Mutating a nanobody against a LytTR family DNA-binding domain

The target was the LytTR family transcriptional regulator DNA-binding domain-containing protein from Eubacteriales.

Target sequence: MKEMGDANKITGYGEHRELYRISTDEILYFEAVGEKVFAYTEQEIYEIKNRLYQIEEKVNSYDFTRASKSMLVNTDRISSIASISGSRGKIMMDNGEAVIASRMYYKPLLSSMKWKKIS

Starting nanobody, numbered sequentially: QVQLVESGGGLVQPGGSLRLSCAASGIFFAIATLGWYRQAPGKQRELVARSAVYVPPEYADSVKGRFTISRDNDKSTVYLQMNSLKPEDTAVYYCNIDNRYFPRRPDGDSWGQGTQVTVSS

Co-folded model of the target and the binder:
């Protein structure tokens, strides 16, 4: 587990299997799709060779919180969040993308944002 | 570079079936938006079927109920099962990968060379 700091790195792979060290503060969210996990930045997507729960344990000190069984979102990169039908949440990331928080994760996500630093 | 290789085209009688395949490399296939387009002589290229993560497949009205798009993530291959073929389905069919996940990816780099489908008696 990496030490807490201003930025930390996670290892990911490009589309041609290039190896990258990616700062966690650049990652908007992680998404599990089937048996694979991807990290999304504003400019690039990387494949992460870990299961989502392992990533969650590794990044839990960097303001990442579950939005669903398949999604970890960087709460420092959220611009807004709103309730939508079915007790879910619509999360707007600061790059303009929307992510859906599922029913089981929406309220815990909202609670975690009470601790988010406002700079 | 993304590489797309289509196969499975050919000549078939009306009412017949064909299965097109498109093998992809150089992309994160599991999260890609995959599509089949077609272009008949003298016409614009048109969407036939599209598969994206988390949403049902999208089909052109003219092929709904007859064509089925599917994917095999282990083989990085997208398929188009074409049933009940009609002469108006005659076209060159192109595989496409839409780069909605990469704002800086150039459009147009994600097309195959095409495979001819001819439906005639």
């Amino acid at each position: 587990m990496k030490e807490m700091g201003d930025a930390n790195k996670i290892t990911g792979y490009g589309e041609h299997r290039e190896l990258y060290r990616i700062s966690t503060d650049e990652i908007l969210y992680f998404e599990a799709v089937g048996e694979k996990v991807f990290a999304y930045t504003e400019q690039e997507i990387y494949e992460i060779k870990n299961r989502l729960y392992q990533i969650e344990e590794k990044v839990n000190s960097y303001d990442f919180t579950r939005a669903s069984k398949s999604m970890l979102v960087n709460t420092d990169r959220i611009s807004s969040i709103a309730s939508i039908s079915g007790s879910r949440g619509k999360i707007m990331m600061d790059n303009g993308e929307a992510v859906i928080a599922s029913r089981m994760y929406y309220k815990p996500l909202l609670s975690s944002m009470k601790w988010k630093k406002i700079s | 570079q993304v590489q797309l290789v289509e196969s499975g085209g050919g000549l078939v009688q009306p009412g017949g079936s064909l299965r097109l395949s498109c093998a992809a490399s150089g992309i994160f296939f599991a999260i890609a938006t995959l599509g089949w387009y077609r272009q008949a002589p003298g016409k614009q290229r048109e969407l036939v079927a599209r598969s994206a993560v988390y949403v049902p497949p999208e089909y052109a009205d003219s092929v709904k109920g007859r064509f089925t798009i599917s994917r095999d993530n282990d083989k990085s291959t997208v398929y188009l099962q074409m049933n009940s073929l009609k002469p108006e389905d005659t076209a060159v069919y192109y595989c496409n990968i839409d780069n909605r996940y990469f704002p800086r990816r150039p459009d147009g780099d994600s097309w195959g060379q095409g495979t001819q489908v001819t439906v005639s008696s």

All structures and outcomes here are computed predictions, and none was tested experimentally.

Once F28G, Y54E and Y101H were made, the binder was predicted to grip more loosely than the baseline, initially the starting nanobody. No reliable pose emerged. In CDR1, F28 had rested against target G14, E15, F38 and I45 through E47; in CDR2, Y54 had hydrogen-bonded to target E31; in CDR3, Y101 had leaned on target I45. Lost packing and a carboxylate facing E31 were both plausible causes.

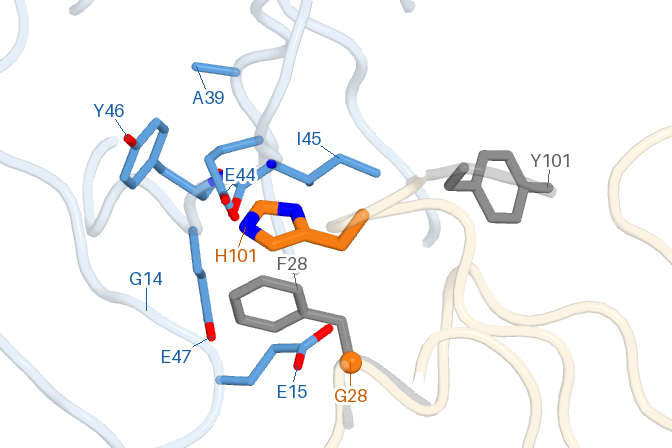
Y101H and F28G on the earlier pose near target E15, I45 and Y46, with old side chains gray, new ones orange and target residues blue. These views use one predicted model apiece and draw its polar contacts as dashes; a bond that most other predictions lack is treated as absent in the text.

Y54F alone was expected to weaken the complex, and its placement was uncertain. Phenylalanine keeps the ring but lacks the hydroxyl, suggesting that target E31 needed a polar partner here.

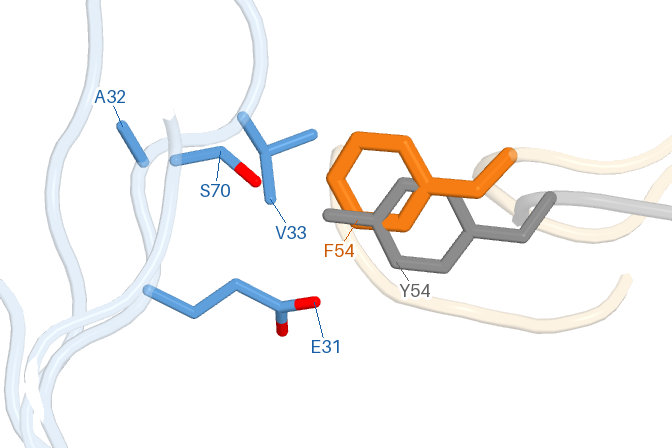
Y54F beside target E31, V33 and S70.

For the mutant combining F28G, Y54E and F102I, predicted binding deteriorated, again without a dependable pose. F102 in CDR3 had made no lasting contact, so the two changes shared with the first mutant were the likelier culprits, though neither was isolated.

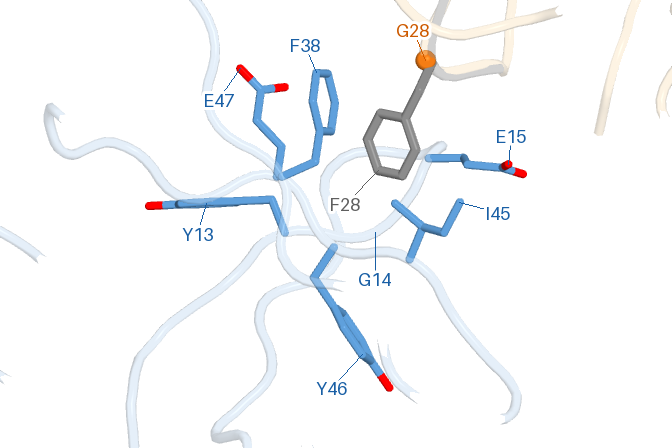
F28G on the earlier pose, near target G14, F38 and Y46.

With I31F in CDR1, the modelled grip loosened. Isoleucine had nestled against target V33, F38, Y40 and I45, whereas the mutant could not be placed with confidence. Perhaps a rigid ring was too bulky for that hydrophobic patch.

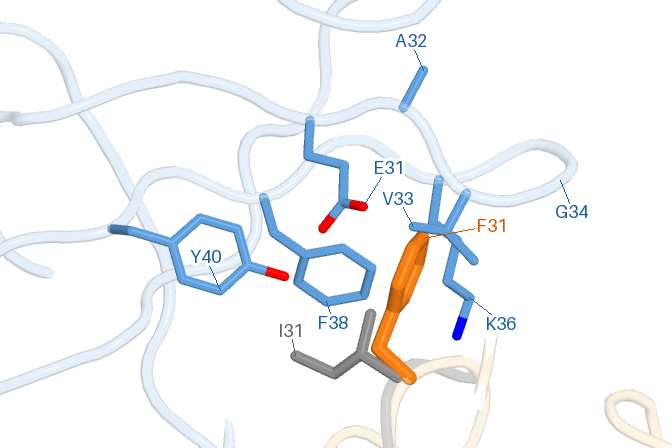
I31F on the earlier pose, near target V33, F38 and Y40.

I31Q was also expected to weaken the complex and left the pose unresolved. An amide would be a poor partner for those nonpolar surfaces. Together, the two replacements suggested that both shape and hydrophobicity mattered.

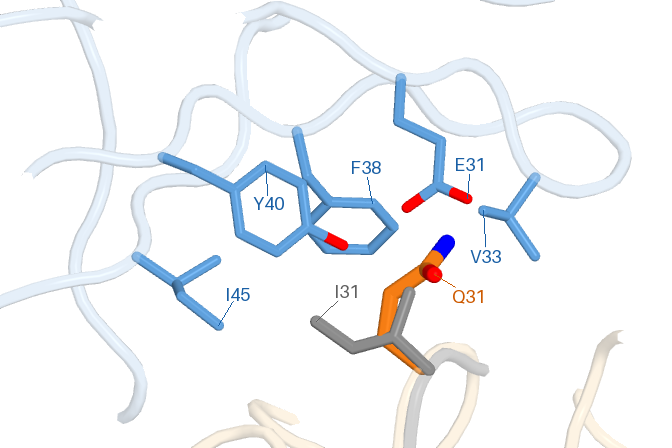
I31Q on the earlier pose, near target V33, F38 and I45.

For Y54R, predicted binding improved. Arginine still lay against target E31, but replaced the tyrosine's hydrogen bond with a salt bridge. A positively charged donor plausibly suited this carboxylate better than a neutral one, consistent with the poorer showing of phenylalanine and the glutamate mutants. This became the baseline.

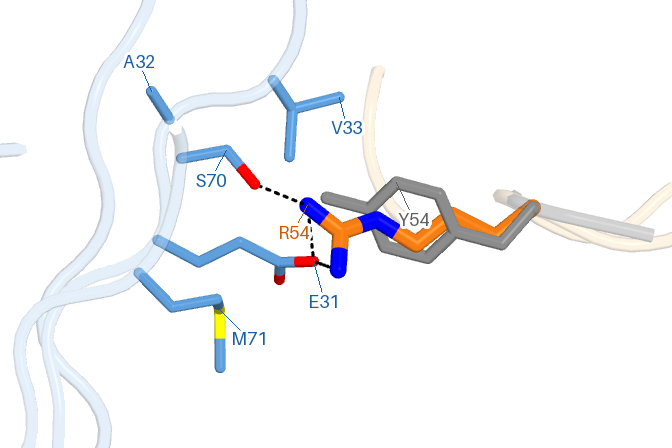
Y54R beside target E31, V33 and S70.

Once G26A was added in CDR1, the computed grip was looser and the pose doubtful. Glycine had only grazed target E15 and H16, so the contacts explained little. The loop may have needed a backbone conformation that favors glycine.

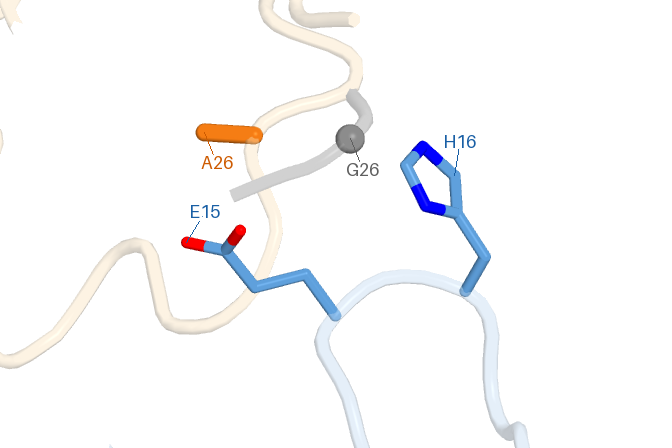
G26A on the earlier pose, near target E15 and H16.

Y101G was expected to leave the complex about as stable as before. In this baseline the tyrosine merely brushed target E97, so there was little to lose, and glycine made no persistent contact. Binder F102 gained packing on target E42, but R54 lost its packing on E31, and binder D74 approached the like-charged target E35. The change was not kept.

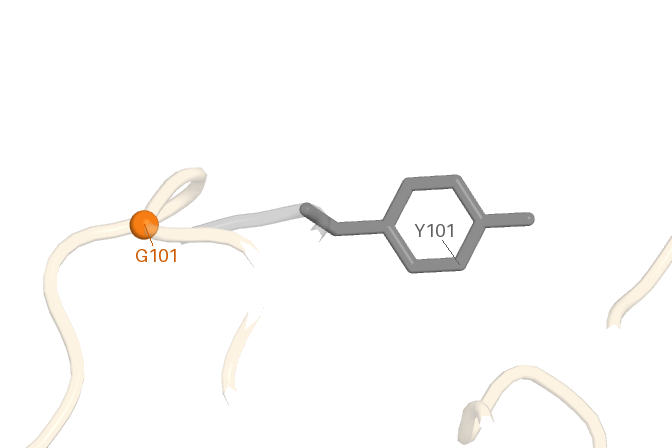
Y101G, with the old binder laid onto the new pose and no target residue close enough to draw.

For P103R, R104K and D109N together, all in CDR3, predicted binding improved. None of the old residues had held a steady contact. Now the backbone of R103 hydrogen-bonded to target E97 and K104 lay against target N95, while N109 stayed unengaged. Binder N99 and Y101 gained hydrogen bonds to target E15, with Y101 also packing there, although R54 lost its packing on E31. Removing the proline and adding net positive charge may have settled the loop on this acidic surface, but no single change could be credited. All three joined the baseline.

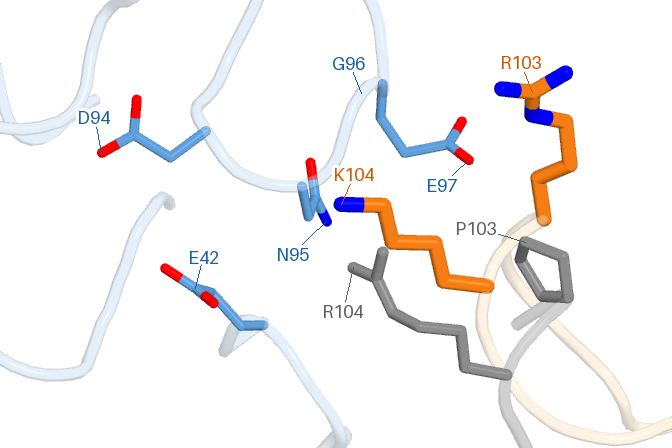
R104K and P103R near target D94, N95, G96 and E97.

With I27K, F28Q and I31M in CDR1, the binder was predicted to grip far more loosely, and no convincing pose was found. I27 had only skimmed target E15, but F28 and I31 had covered the patch around target F38 and I45. Disturbing both probably undermined that packing.

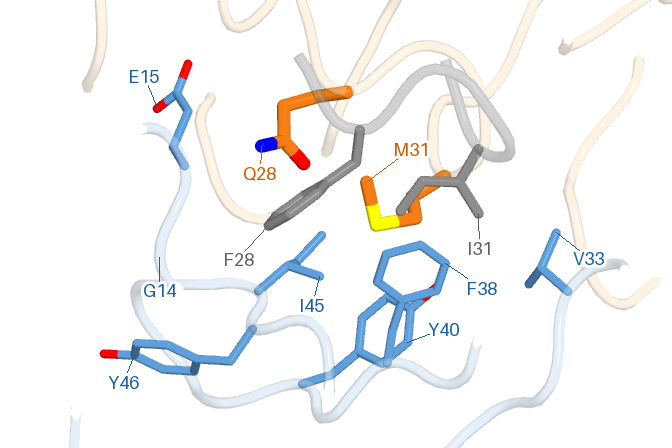
F28Q and I31M near target V33, F38 and I45.

F28S was expected to weaken the complex. The ring's broad packing gave way to hydrogen bonds with target E15, and the binder shifted. Its I27 moved onto target G14 and E15, forming a backbone hydrogen bond, while N99 and Y101 let go of E15. The new polar contacts apparently could not repay these losses.

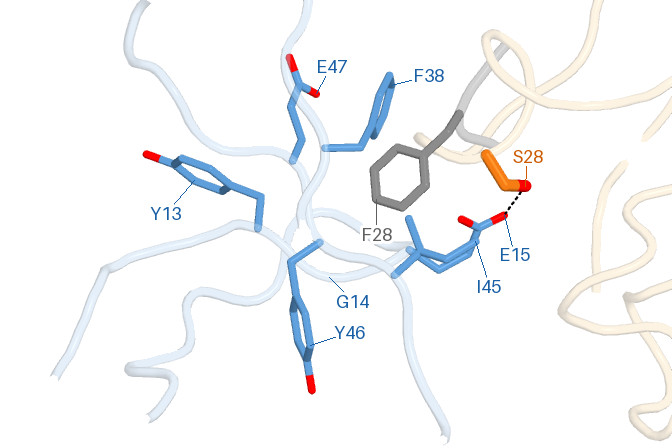
F28S near target G14, E15, F38 and Y46.

For F28L, predicted binding deteriorated sharply, with no trustworthy pose. Hydrophobicity alone seemed insufficient to replace a flat aromatic ring spanning target G14, F38 and their neighbors. The contacts did not explain why leucine fared worse than serine.

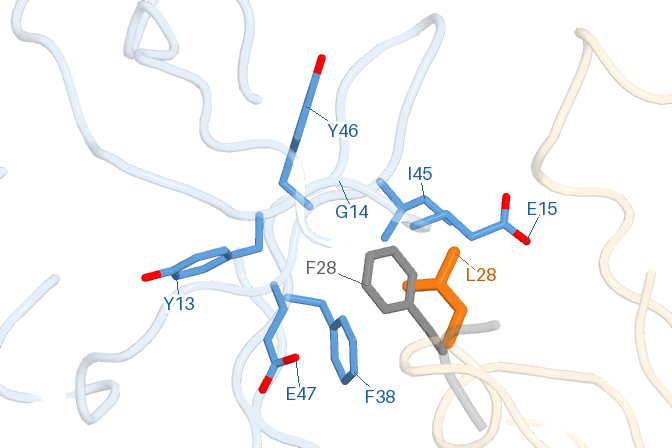
F28L near target G14, F38, I45 and Y46.

Once D107G was made in CDR3, the modelled grip tightened. Neither aspartate nor glycine held onto the target, but nearby binder R105 gained packing on target Q43. The benefit was presumably indirect, from a freer backbone or less negative charge near an acidic surface. This change was carried into the baseline.

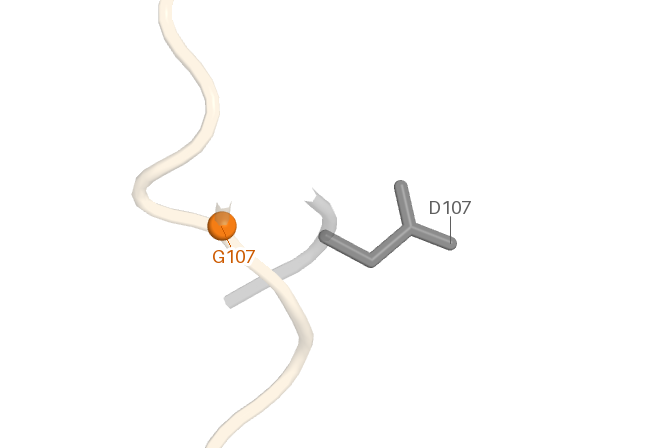
D107G, with no target residue close enough to draw.

R105N was expected to weaken the complex greatly. Arginine had formed salt bridges with target E15 and E44 and lain along Q43 and I45; the short, neutral asparagine kept none of this. Binder Y101 also lost E15, and F102 lost target E42, suggesting that the arginine steadied the surrounding loop.

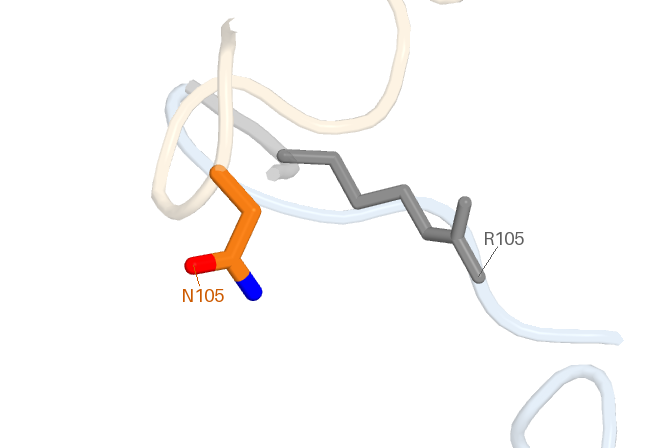
R105N, with the old binder laid onto the new pose and no target residue close enough to draw.

For R105I, predicted binding likewise fell steeply. Isoleucine only grazed target E15, and the same Y101 and F102 contacts disappeared. With neither a polar nor a hydrophobic substitute serving, the position seemed to need arginine's reach and charge.

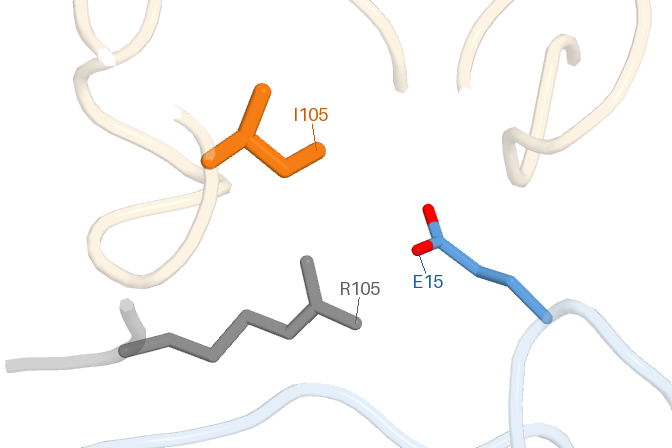
R105I near target E15, with the old binder laid onto the new pose.

With G26A, I27T and Y101F, the computed grip was much looser. A26 lost glycine's light contact, while T27 packed on target E15 and hydrogen-bonded to its backbone. F101, lacking the hydroxyl, left E15 and rested on target Y40 and I45. The pose shifted, and binder R100 gained a salt bridge to target E97, but binder Q1, F28 and F102 lost target H16, E47 and Y40, respectively. G26A had already hurt on its own, though the other changes may have contributed.

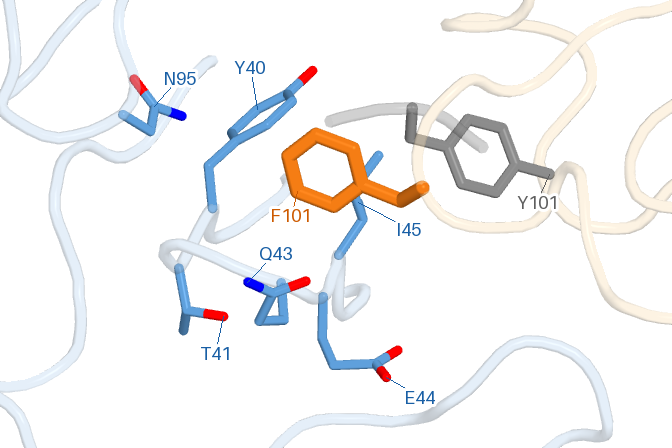
Y101F near target Y40, E44 and I45, with the old binder laid onto the new pose.

A30V, R54K and R105N together were expected to weaken the complex severely. In CDR1, valine extended alanine's packing on target F38 to V33. K54 kept the salt bridge to target E31 and added a hydrogen bond to S70. N105, however, lost the arginine's contacts, the binder shifted, and its Y101 and F102 released target E15 and Y40. Since R105N alone had been so damaging, it could account for the loss, leaving the other two changes unjudged.

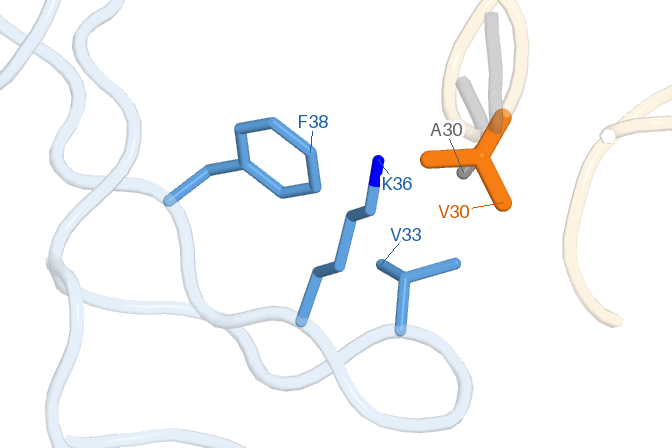
A30V near target V33, K36 and F38.

The best design carried Y54R, P103R, R104K, D107G and D109N. It was predicted to bind far better than the starting nanobody, with moderate confidence in its modelled interface.

Final sequence: QVQLVESGGGLVQPGGSLRLSCAASGIFFAIATLGWYRQAPGKQRELVARSAVRVPPEYADSVKGRFTISRDNDKSTVYLQMNSLKPEDTAVYYCNIDNRYFRKRPGGNSWGQGTQVTVSS

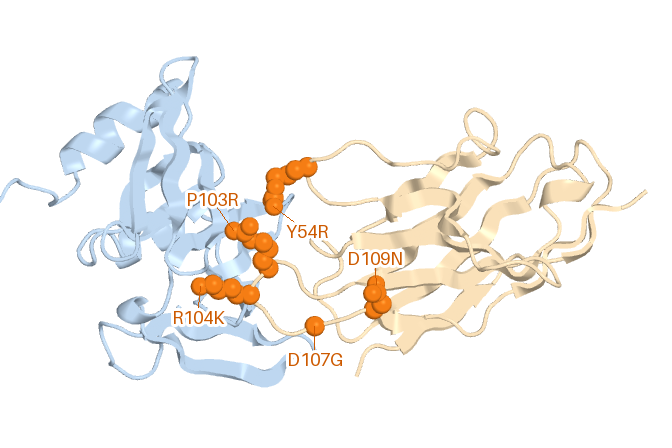
The final complex, with the target pale blue, the binder pale orange and side chains that differ from the start as orange spheres.

The predictions favored a binder that covered the hydrophobic strand surface around target V33, F38 and I45 and met the surrounding glutamates with positive charge. In CDR1, that meant an aromatic F28 and a branched aliphatic I31, with A30 alongside and glycine kept at 26. Target E31 was best served by arginine at binder position 54, and target E15 and E44 by arginine at 105.

The rest of the favored CDR3 used Y101 to hydrogen-bond to target E15, although that tyrosine had been dispensable before the loop was changed. F102 packed around target Y40 and E42, while R103 and K104 engaged target D94 through E97, largely through hydrogen bonds involving backbone atoms. The predictions argued against losing the ring at 28, putting a bulky or polar residue at 31, leaving target E31 without a donor, keeping aspartate at 107, or replacing R105 with a shorter, uncharged side chain.